An antibody Fv against ribosomal protein eS6

The target was eS6, a protein of the small ribosomal subunit, from Methanosphaerula palustris. The binding site covered a set of strands, their neighbouring loops and a helix near the C-terminus.

Target sequence: MVEFKIILSDTRTGHSYKMDVSGGAAGALIGKRVGTEIDAAPLGLNGYKILITGASDRNGTPSRRDLPGSGRRGLLLAGGVGFNPKEDGQRARKSIRGNEITADFVQINAKVATYGEKSLDELLAAPAAAAE

Starting Fv: VH: QVQLVQSGAEVKKPGASVKVSCKASGYTFTYVYFEWVRQAPRQGLEWMGEIYLRTGTTRLNQKFKDRVTMTRDTSTSTVYMELSSLRSEDTAVYYCARINARGAIYYWGQGTLVTVSS VL: DIVMTQTPLSLSVTPGQPASISCRSSQSLDDGYGNSLFYWYLHKPGQPPQLLIYEISKRASGVPDRFSGSGSGTDFTLKISRVEAEDVGVYYCMQEYLIYSTFGGGTKVEIK

Predicted complex (target, then binder):
Amino acid sequence: MVEFKIILSDTRTGHSYKMDVSGGAAGALIGKRVGTEIDAAPLGLNGYKILITGASDRNGTPSRRDLPGSGRRGLLLAGGVGFNPKEDGQRARKSIRGNEITADFVQINAKVATYGEKSLDELLAAPAAAAE
Amino acid sequence: QVQLVQSGAEVKKPGASVKVSCKASGYTFTYVYFEWVRQAPRQGLEWMGEIYLRTGTTRLNQKFKDRVTMTRDTSTSTVYMELSSLRSEDTAVYYCARINARGAIYYWGQGTLVTVSS
Amino acid sequence: DIVMTQTPLSLSVTPGQPASISCRSSQSLDDGYGNSLFYWYLHKPGQPPQLLIYEISKRASGVPDRFSGSGSGTDFTLKISRVEAEDVGVYYCMQEYLIYSTFGGGTKVEIK
Repeated sequence: MVEFKIILSDTRTGHSYKMDVSGGAAGALIGKRVGTEIDAAPLGLNGYKILITGASDRNGTPSRRDLPGSGRRGLLLAGGVGFNPKEDGQRARKSIRGNEITADFVQINAKVATYGEKSLDELLAAPAAAAE
Repeated sequence: QVQLVQSGAEVKKPGASVKVSCKASGYTFTYVYFEWVRQAPRQGLEWMGEIYLRTGTTRLNQKFKDRVTMTRDTSTSTVYMELSSLRSEDTAVYYCARINARGAIYYWGQGTLVTVSS
Repeated sequence: DIVMTQTPLSLSVTPGQPASISCRSSQSLDDGYGNSLFYWYLHKPGQPPQLLIYEISKRASGVPDRFSGSGSGTDFTLKISRVEAEDVGVYYCMQEYLIYSTFGGGTKVEIK
């Protein structure tokens, strides 16, 4: 069964939120590409749109926005998603996924693109929990 | 005020199962994860898994995957953890916990002692 | 399967003196997306664990400013600038990289 953990970043506040999606809402993410804005109403975020910024499969292999398709590839990287060099100029051959989300991804990273009427704290945190 | 109240201590024989409940009071909110963490005597904390209250989706520590079942009742904000085929090394205090709005494990139940002895 | 190794295993500290606890992960926790899914917990005798630090360096509500967290990659540190009697207990680091969590083995802090 398709399911994803979503880490949603709110750049206005600097806060991140965790949520899960399964069933039809998760199925609607299949085939979307990193860099695509999606309607977040199925996530309980009416009025929101979120930008998919990345995804990772069950092996920890990340996707890159600039790599078409869904497959896993070995690439020689100088930096960015998938490789953070310890020294300037260092390169390494790393496994990378294409930008298309498939059922074997487990985590989706996103940020808010369009804000709805209610704040994320109101939608994703109970009133008592907001005092945390 | 969020409070997590767990079911009482249990004594079980090897091969039996135990089901621990954890009821959250003071709210009906479903967009949260509940976590299960145990601590055996003289051991550290061990993450067992989590459940998302709204969907019932679980993620389980592979060590327990074949023996643990996590379920929930959204109408009562209650989660359950059932551990089967109990062994003496499963003797531990079992904690339920809930994440806060920042995604960190913050609210903890009082713990449930499960003793497995022949 | 990320292993979190804490050092030291135990610490005996004179009140008012600093303490430092190290946590090392078996692989980098830098996911390339800016997520900081690393935490510190304190487990005092007779109480459930309590959150001290989230997102590597952010103090949870009510945690005194004598506690500070830092680190990146594989190496993380919790510092207590002046240990007080109420700080006695076992400290655990925890990571949540790739949707699964693991705790460190713990560091017991005692007063001399």

All structures and changes in binding described here came from computation, and none was measured. Binder residues carry the prefix H: or L: for the heavy or light chain and are numbered sequentially along each chain. Residues without a prefix belong to the target.

In the starting model, H:Y33 and H:Y52 lay against the strand bearing M19 and D20, while H:E50 and L:E96 paired with nearby target lysines. CDR-H1 and CDR-H3 reached the helix and the tail beyond it, and CDR-L1 met I7, G54 and N109. Each design was compared with the parent sequence, meaning the best one up to that point.

The first design carried L:S61K in CDR-L2 and was predicted to be tolerated, with no clear gain. The serine had only grazed E132, the target's terminal residue, whereas the lysine rested against it and hydrogen-bonded to its backbone. A contact with a probably mobile chain end may be worth little, and the substitution was not kept.

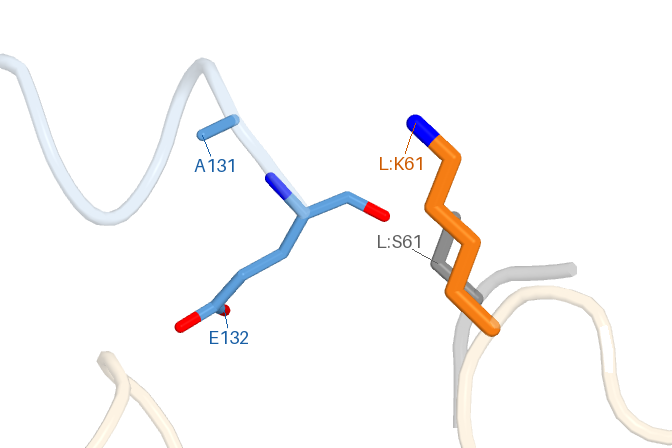
L:S61K beside A131 and E132, with the old side chain in gray, the new one in orange and target residues in blue. These views use one predicted model apiece and draw its polar contacts as dashes; the text goes by what most predictions agree on, which may be fewer bonds.

With L:K58L, also in CDR-L2, the Fv underperformed severely in silico. The lysine had made only marginal contact with G14, and the variant could not be placed reliably on the target. So slight a contact did not explain so large a loss. The starting sequence remained the parent.

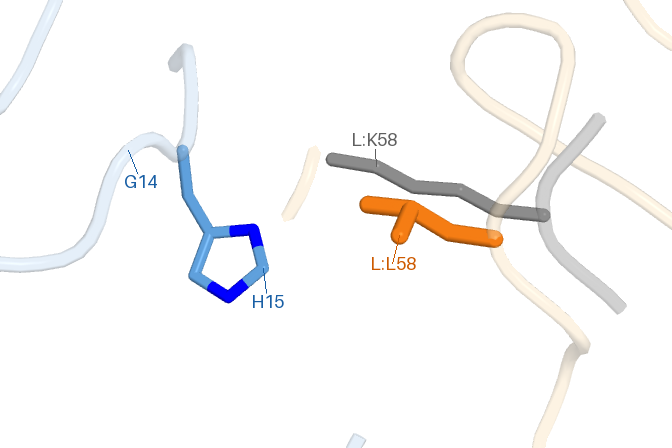
L:K58L with target residues G14 and H15.

The CDR-H3 pair H:I99T and H:A101P outperformed the parent sequence by a wide margin in silico. Neither residue at H:99 made steady contact with the target. At H:101, a backbone hydrogen bond from alanine to E132 gave way to packing of proline against A125 in the helix. Proline restricts the backbone and may have steadied the loop, but the two substitutions were never separated, so neither could take the credit. Both were carried forward.

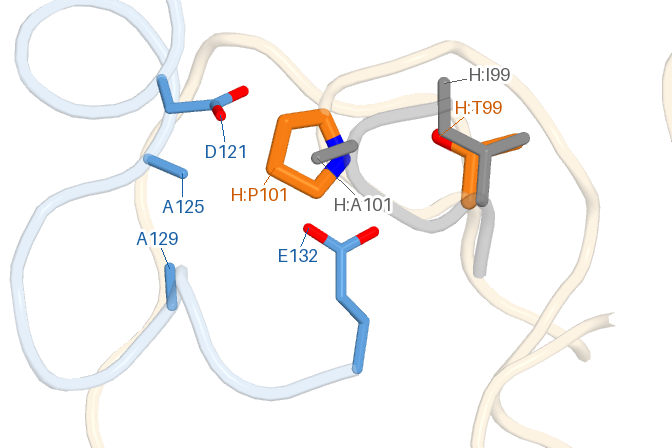
H:I99T and H:A101P with D121, A125, A129 and E132.

On this new parent, H:R102L was predicted to be damaging and was dropped. The CDR-H3 arginine had lain against H15 and Y17 while forming a salt bridge with D121. Leucine preserved the packing but could not pair with the carboxylate, which suggested that the charged tip mattered in addition to the aliphatic stem.

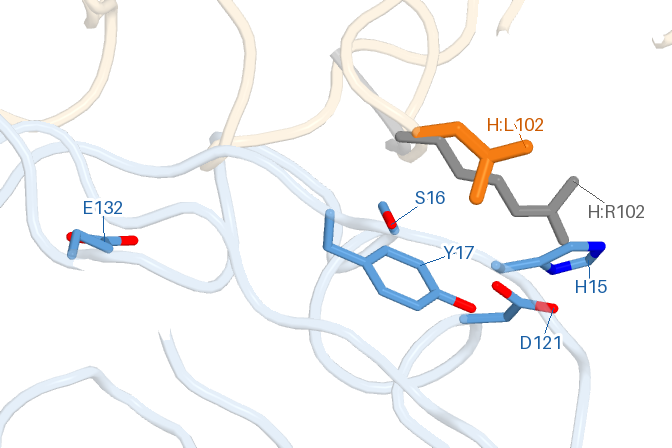
H:R102L among H15, S16, Y17 and D121.

L:K58L was then tried alongside the altered CDR-H3, and here it was predicted to be neutral. The lysine's hydrogen bond to the G14 backbone disappeared, and leucine merely brushed H15. The earlier heavy penalty thus seemed to depend on the surrounding sequence or pose, rather than on a strict need for lysine. The parent sequence was retained.

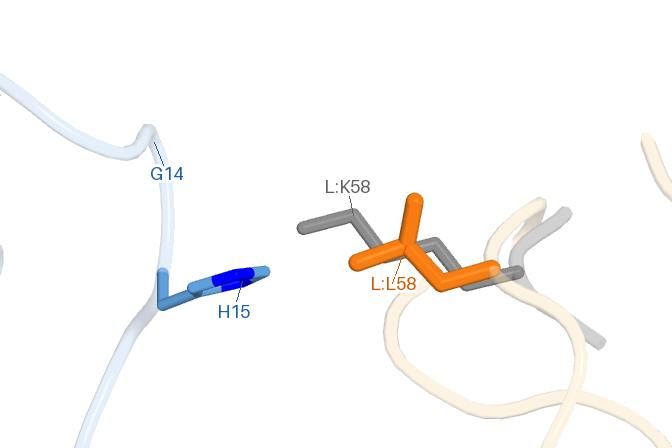
L:K58L near G14 and H15.

Combining H:R54L in CDR-H2 with L:L98Y in CDR-L3 left predicted binding about the same. The arginine had scarcely reached P42, and its replacement had no steady partner. The tyrosine lost the packing that L:L98 had made with G60 and V106, while CDR-H1 rearranged against P127 and A128. The lost packing may have been minor or offset elsewhere, and neither substitution was adopted.

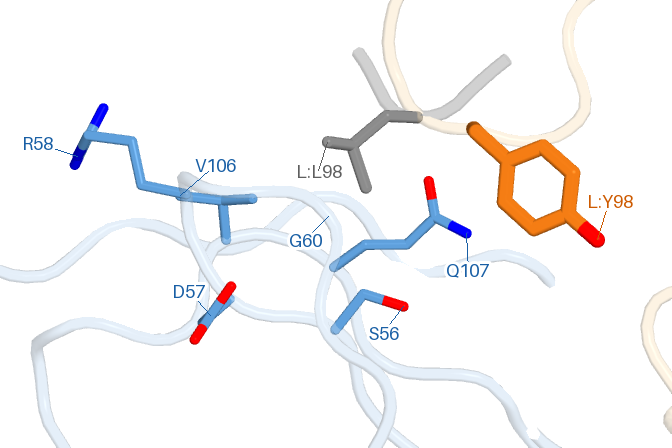
L:L98Y with nearby target residues including G60, V106 and Q107.

H:Y27L in CDR-H1 and L:E96Q in CDR-L3 were together predicted to be tolerated. Leucine gave up the tyrosine's contact with A128, although neighbouring H:T28 picked up A126 and P127. Glutamine exchanged salt bridges with K5 and K18 for a hydrogen bond to K18. A negative charge at L:96 therefore appeared dispensable in this combination, but the parent sequence stood.

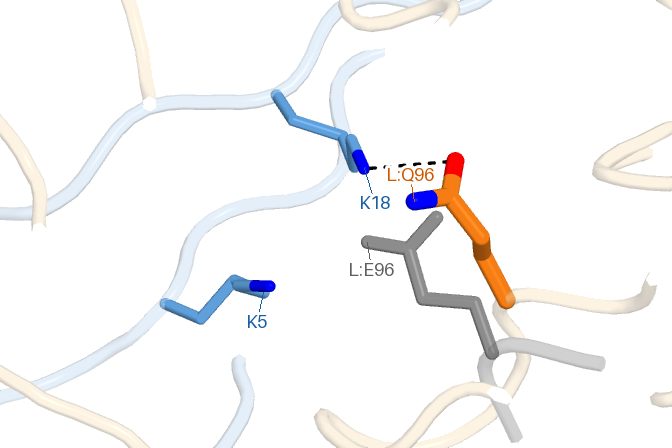
L:E96Q beside the target lysines K5 and K18.

The design bearing H:G103E in CDR-H3 underperformed in silico and was set aside. Glycine had lightly touched K18, but glutamate found no steady partner, despite that lysine's opposite charge. H:P101 also lost its packing on A125. The loop may have needed the small size or backbone freedom of glycine to sit properly.

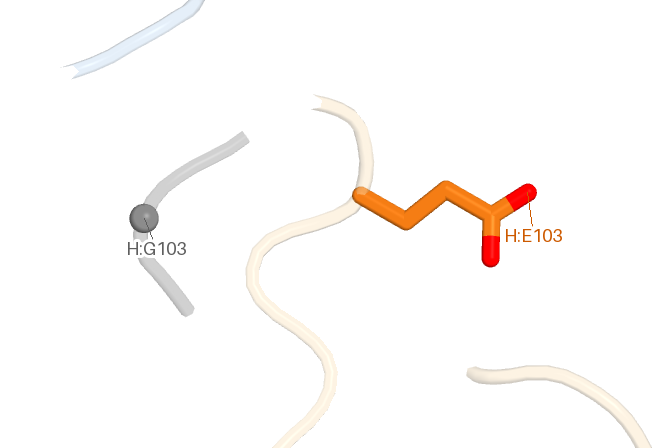
H:G103E, with the old binder laid onto the new pose and no target residue close enough to be drawn.

In CDR-H1, H:Y31R was predicted to be advantageous. Tyrosine had rested against G44 and L124; arginine kept the L124 contact and added a hydrogen bond to the backbone of L123. Its long stem and charged tip plausibly suited the end of a helix, where nonpolar side chains lie beside exposed carbonyl groups. Elsewhere, L:E55 gained a hydrogen bond to the S16 backbone and L:Y39 lost its bond to K18. This design became the parent sequence.

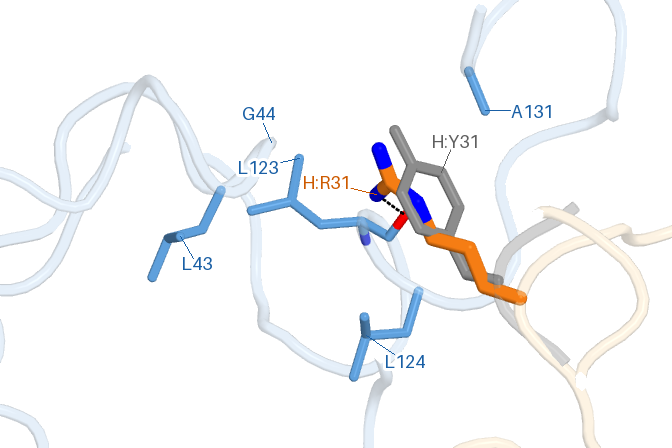
H:Y31R with L43, G44, L123 and L124.

Changing the same position again, with H:R31L, gave a design that underperformed in silico. Leucine still touched L124, but its side chain could not hydrogen-bond to L123, and the salt bridge between H:E50 and K5 was also lost. Nonpolar contact alone seemed insufficient to match arginine, which stayed.

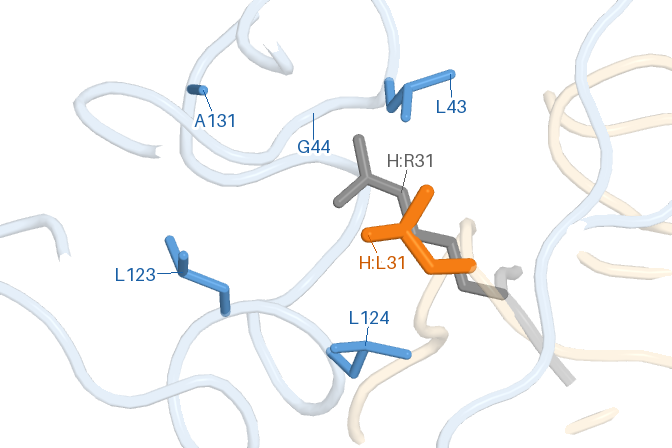
H:R31L with L43, G44, L123 and L124.

A design pairing H:F29Y in CDR-H1 with L:E96W in CDR-L3 came out level with the parent sequence in silico. Tyrosine maintained the phenylalanine's contact with A125, though not with A126. Tryptophan lay against K18 without the salt bridges to K5 and K18, again suggesting that the charge at L:96 was replaceable. The pair was not carried forward.

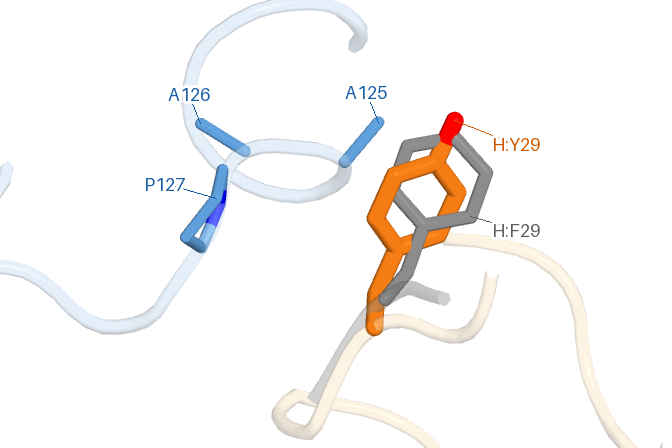
H:F29Y beside A125, A126 and P127.

The framework substitution L:Y54N was predicted to be slightly advantageous. Tyrosine had only skimmed H15, and asparagine made no steady target contact. The gains appeared in CDR-H3, where H:P101 reached L124 and H:R102 formed a backbone-to-backbone hydrogen bond with K18. Removing the bulky ring may have let that loop settle, an indirect effect at most. The substitution joined the parent sequence.

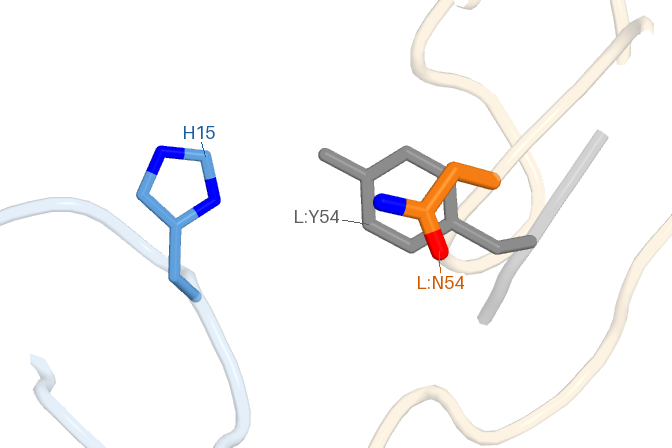
L:Y54N near target residue H15.

Repeated on this background, H:R31L was again predicted to be damaging. This time arginine and leucine both simply lay against L124, so their direct contacts did not explain the difference, and the L123 hydrogen bond could not be the whole reason for preferring arginine. Losses occurred elsewhere, including H:F29 against A125 and the backbone bond between H:R102 and K18. Arginine was kept.

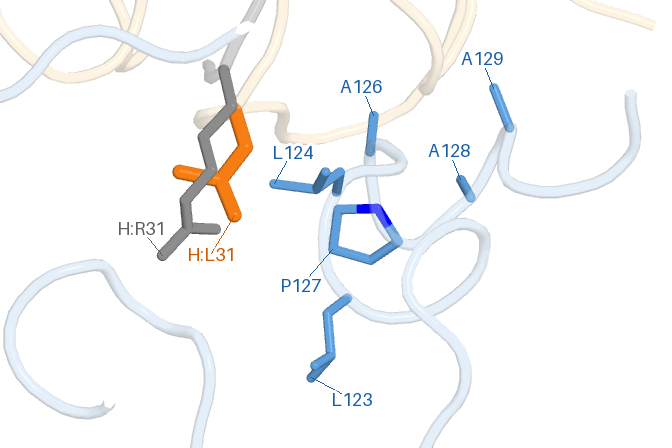
H:R31L with L123, L124 and the stretch from A126 to A129.

H:Y52H in CDR-H2 underperformed the parent sequence greatly in silico. Tyrosine had covered M19 and D20, whereas histidine reached only D20. The whole pose shifted, with H:Y33 losing M19 and its bond to the D20 backbone, and CDR-H1 gaining contacts at the end of the target's tail. The smaller, more polar ring probably made a poorer partner for methionine, and the design was discarded.

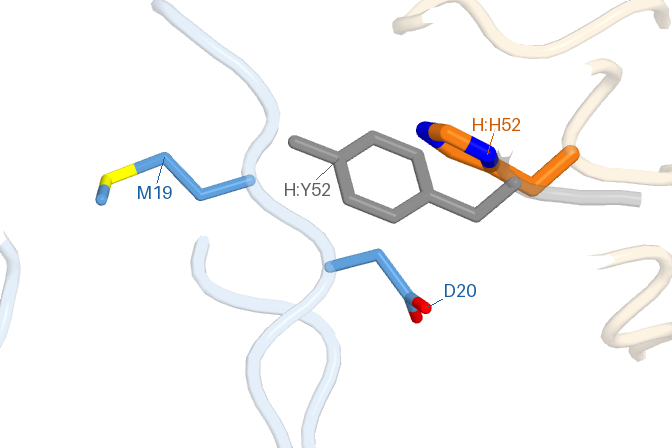
H:Y52H beside M19 and D20.

Removing a hydroxyl from CDR-H1 through H:Y33F was predicted to be tolerated. Phenylalanine lost the hydrogen bonds to the side chain and backbone of D20 but still lay across K5, K18, M19 and D20. The ring therefore seemed to supply most of this position's contribution. With no clear gain, the parent sequence kept its tyrosine.

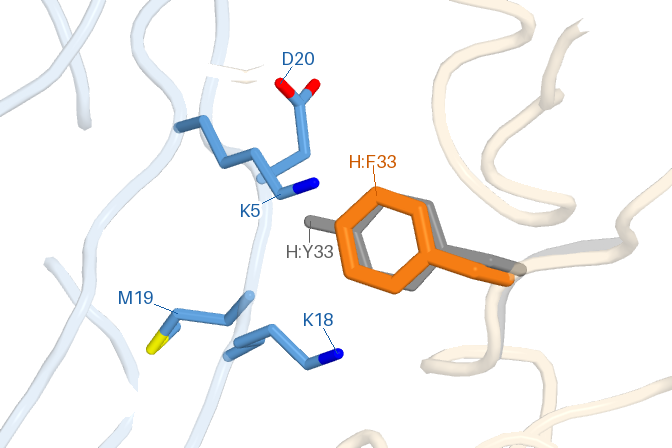
H:Y33F with K5, K18, M19 and D20.

Together, H:F29S in CDR-H1 and H:Y52F in CDR-H2 were predicted to be severely damaging. In the parent, H:F29 had met A125 and H:Y52 had covered M19 and D20, but the variant yielded no trustworthy arrangement to compare. Loss of the ring at H:29, the hydroxyl at H:52 or both could have been responsible. Neither substitution was retained.

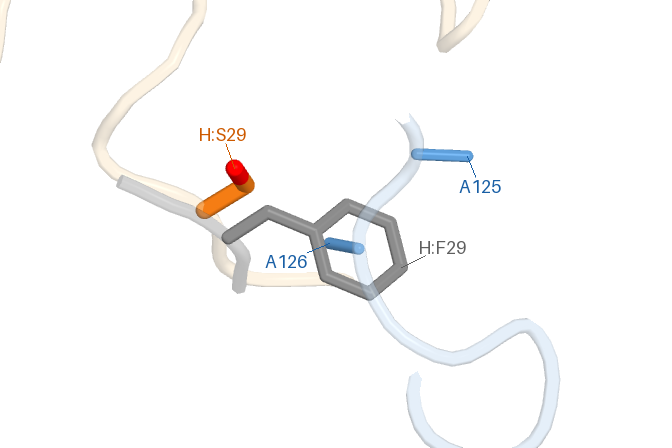
H:F29S with A125 and A126.

The best design overall carried H:Y31R, H:I99T, H:A101P and L:Y54N. It far outperformed the starting Fv in silico, and its interface was modelled with confidence.

Its sequence was: VH: QVQLVQSGAEVKKPGASVKVSCKASGYTFTRVYFEWVRQAPRQGLEWMGEIYLRTGTTRLNQKFKDRVTMTRDTSTSTVYMELSSLRSEDTAVYYCARTNPRGAIYYWGQGTLVTVSS VL: DIVMTQTPLSLSVTPGQPASISCRSSQSLDDGYGNSLFYWYLHKPGQPPQLLINEISKRASGVPDRFSGSGSGTDFTLKISRVEAEDVGVYYCMQEYLIYSTFGGGTKVEIK

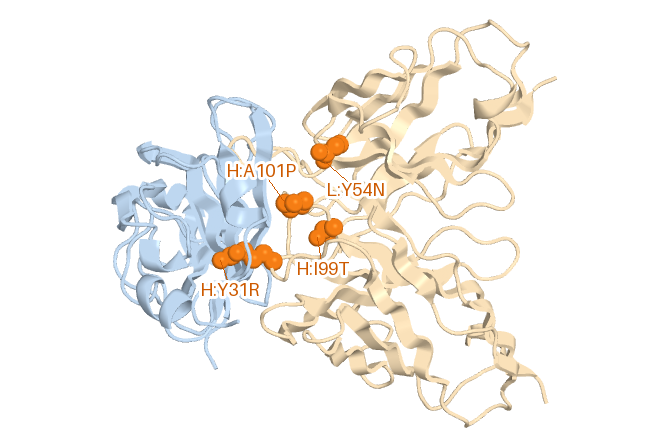
The whole final complex, with the target in pale blue, the binder in pale orange and side chains that differ from the start as orange spheres.

Taken together, the predictions favored a binder that engaged both the K18 to D20 strand and the C-terminal helix. On the strand, they favored tyrosine at H:52 and an aromatic ring at H:33, where the hydroxyl was optional. At the helix, they favored arginine at H:31 beside L124 and arginine at H:102, which spanned H15, Y17 and D121. CDR-H3 fared best with threonine at H:99 and proline at H:101 as a pair, and with glycine at H:103. An aromatic residue at H:29 remained the cautious choice, and asparagine at L:54 gave a small predicted benefit.

The substitutions to avoid, by the same predictions, were leucine at H:31 or H:102, histidine at H:52, glutamate at H:103, and serine at H:29 combined with phenylalanine at H:52. Leucine at L:58 was neutral at best. L:96 and L:98 accepted quite different side chains in the pairs tried, and added contacts with the tip of the target's tail brought no evident gain in predicted binding.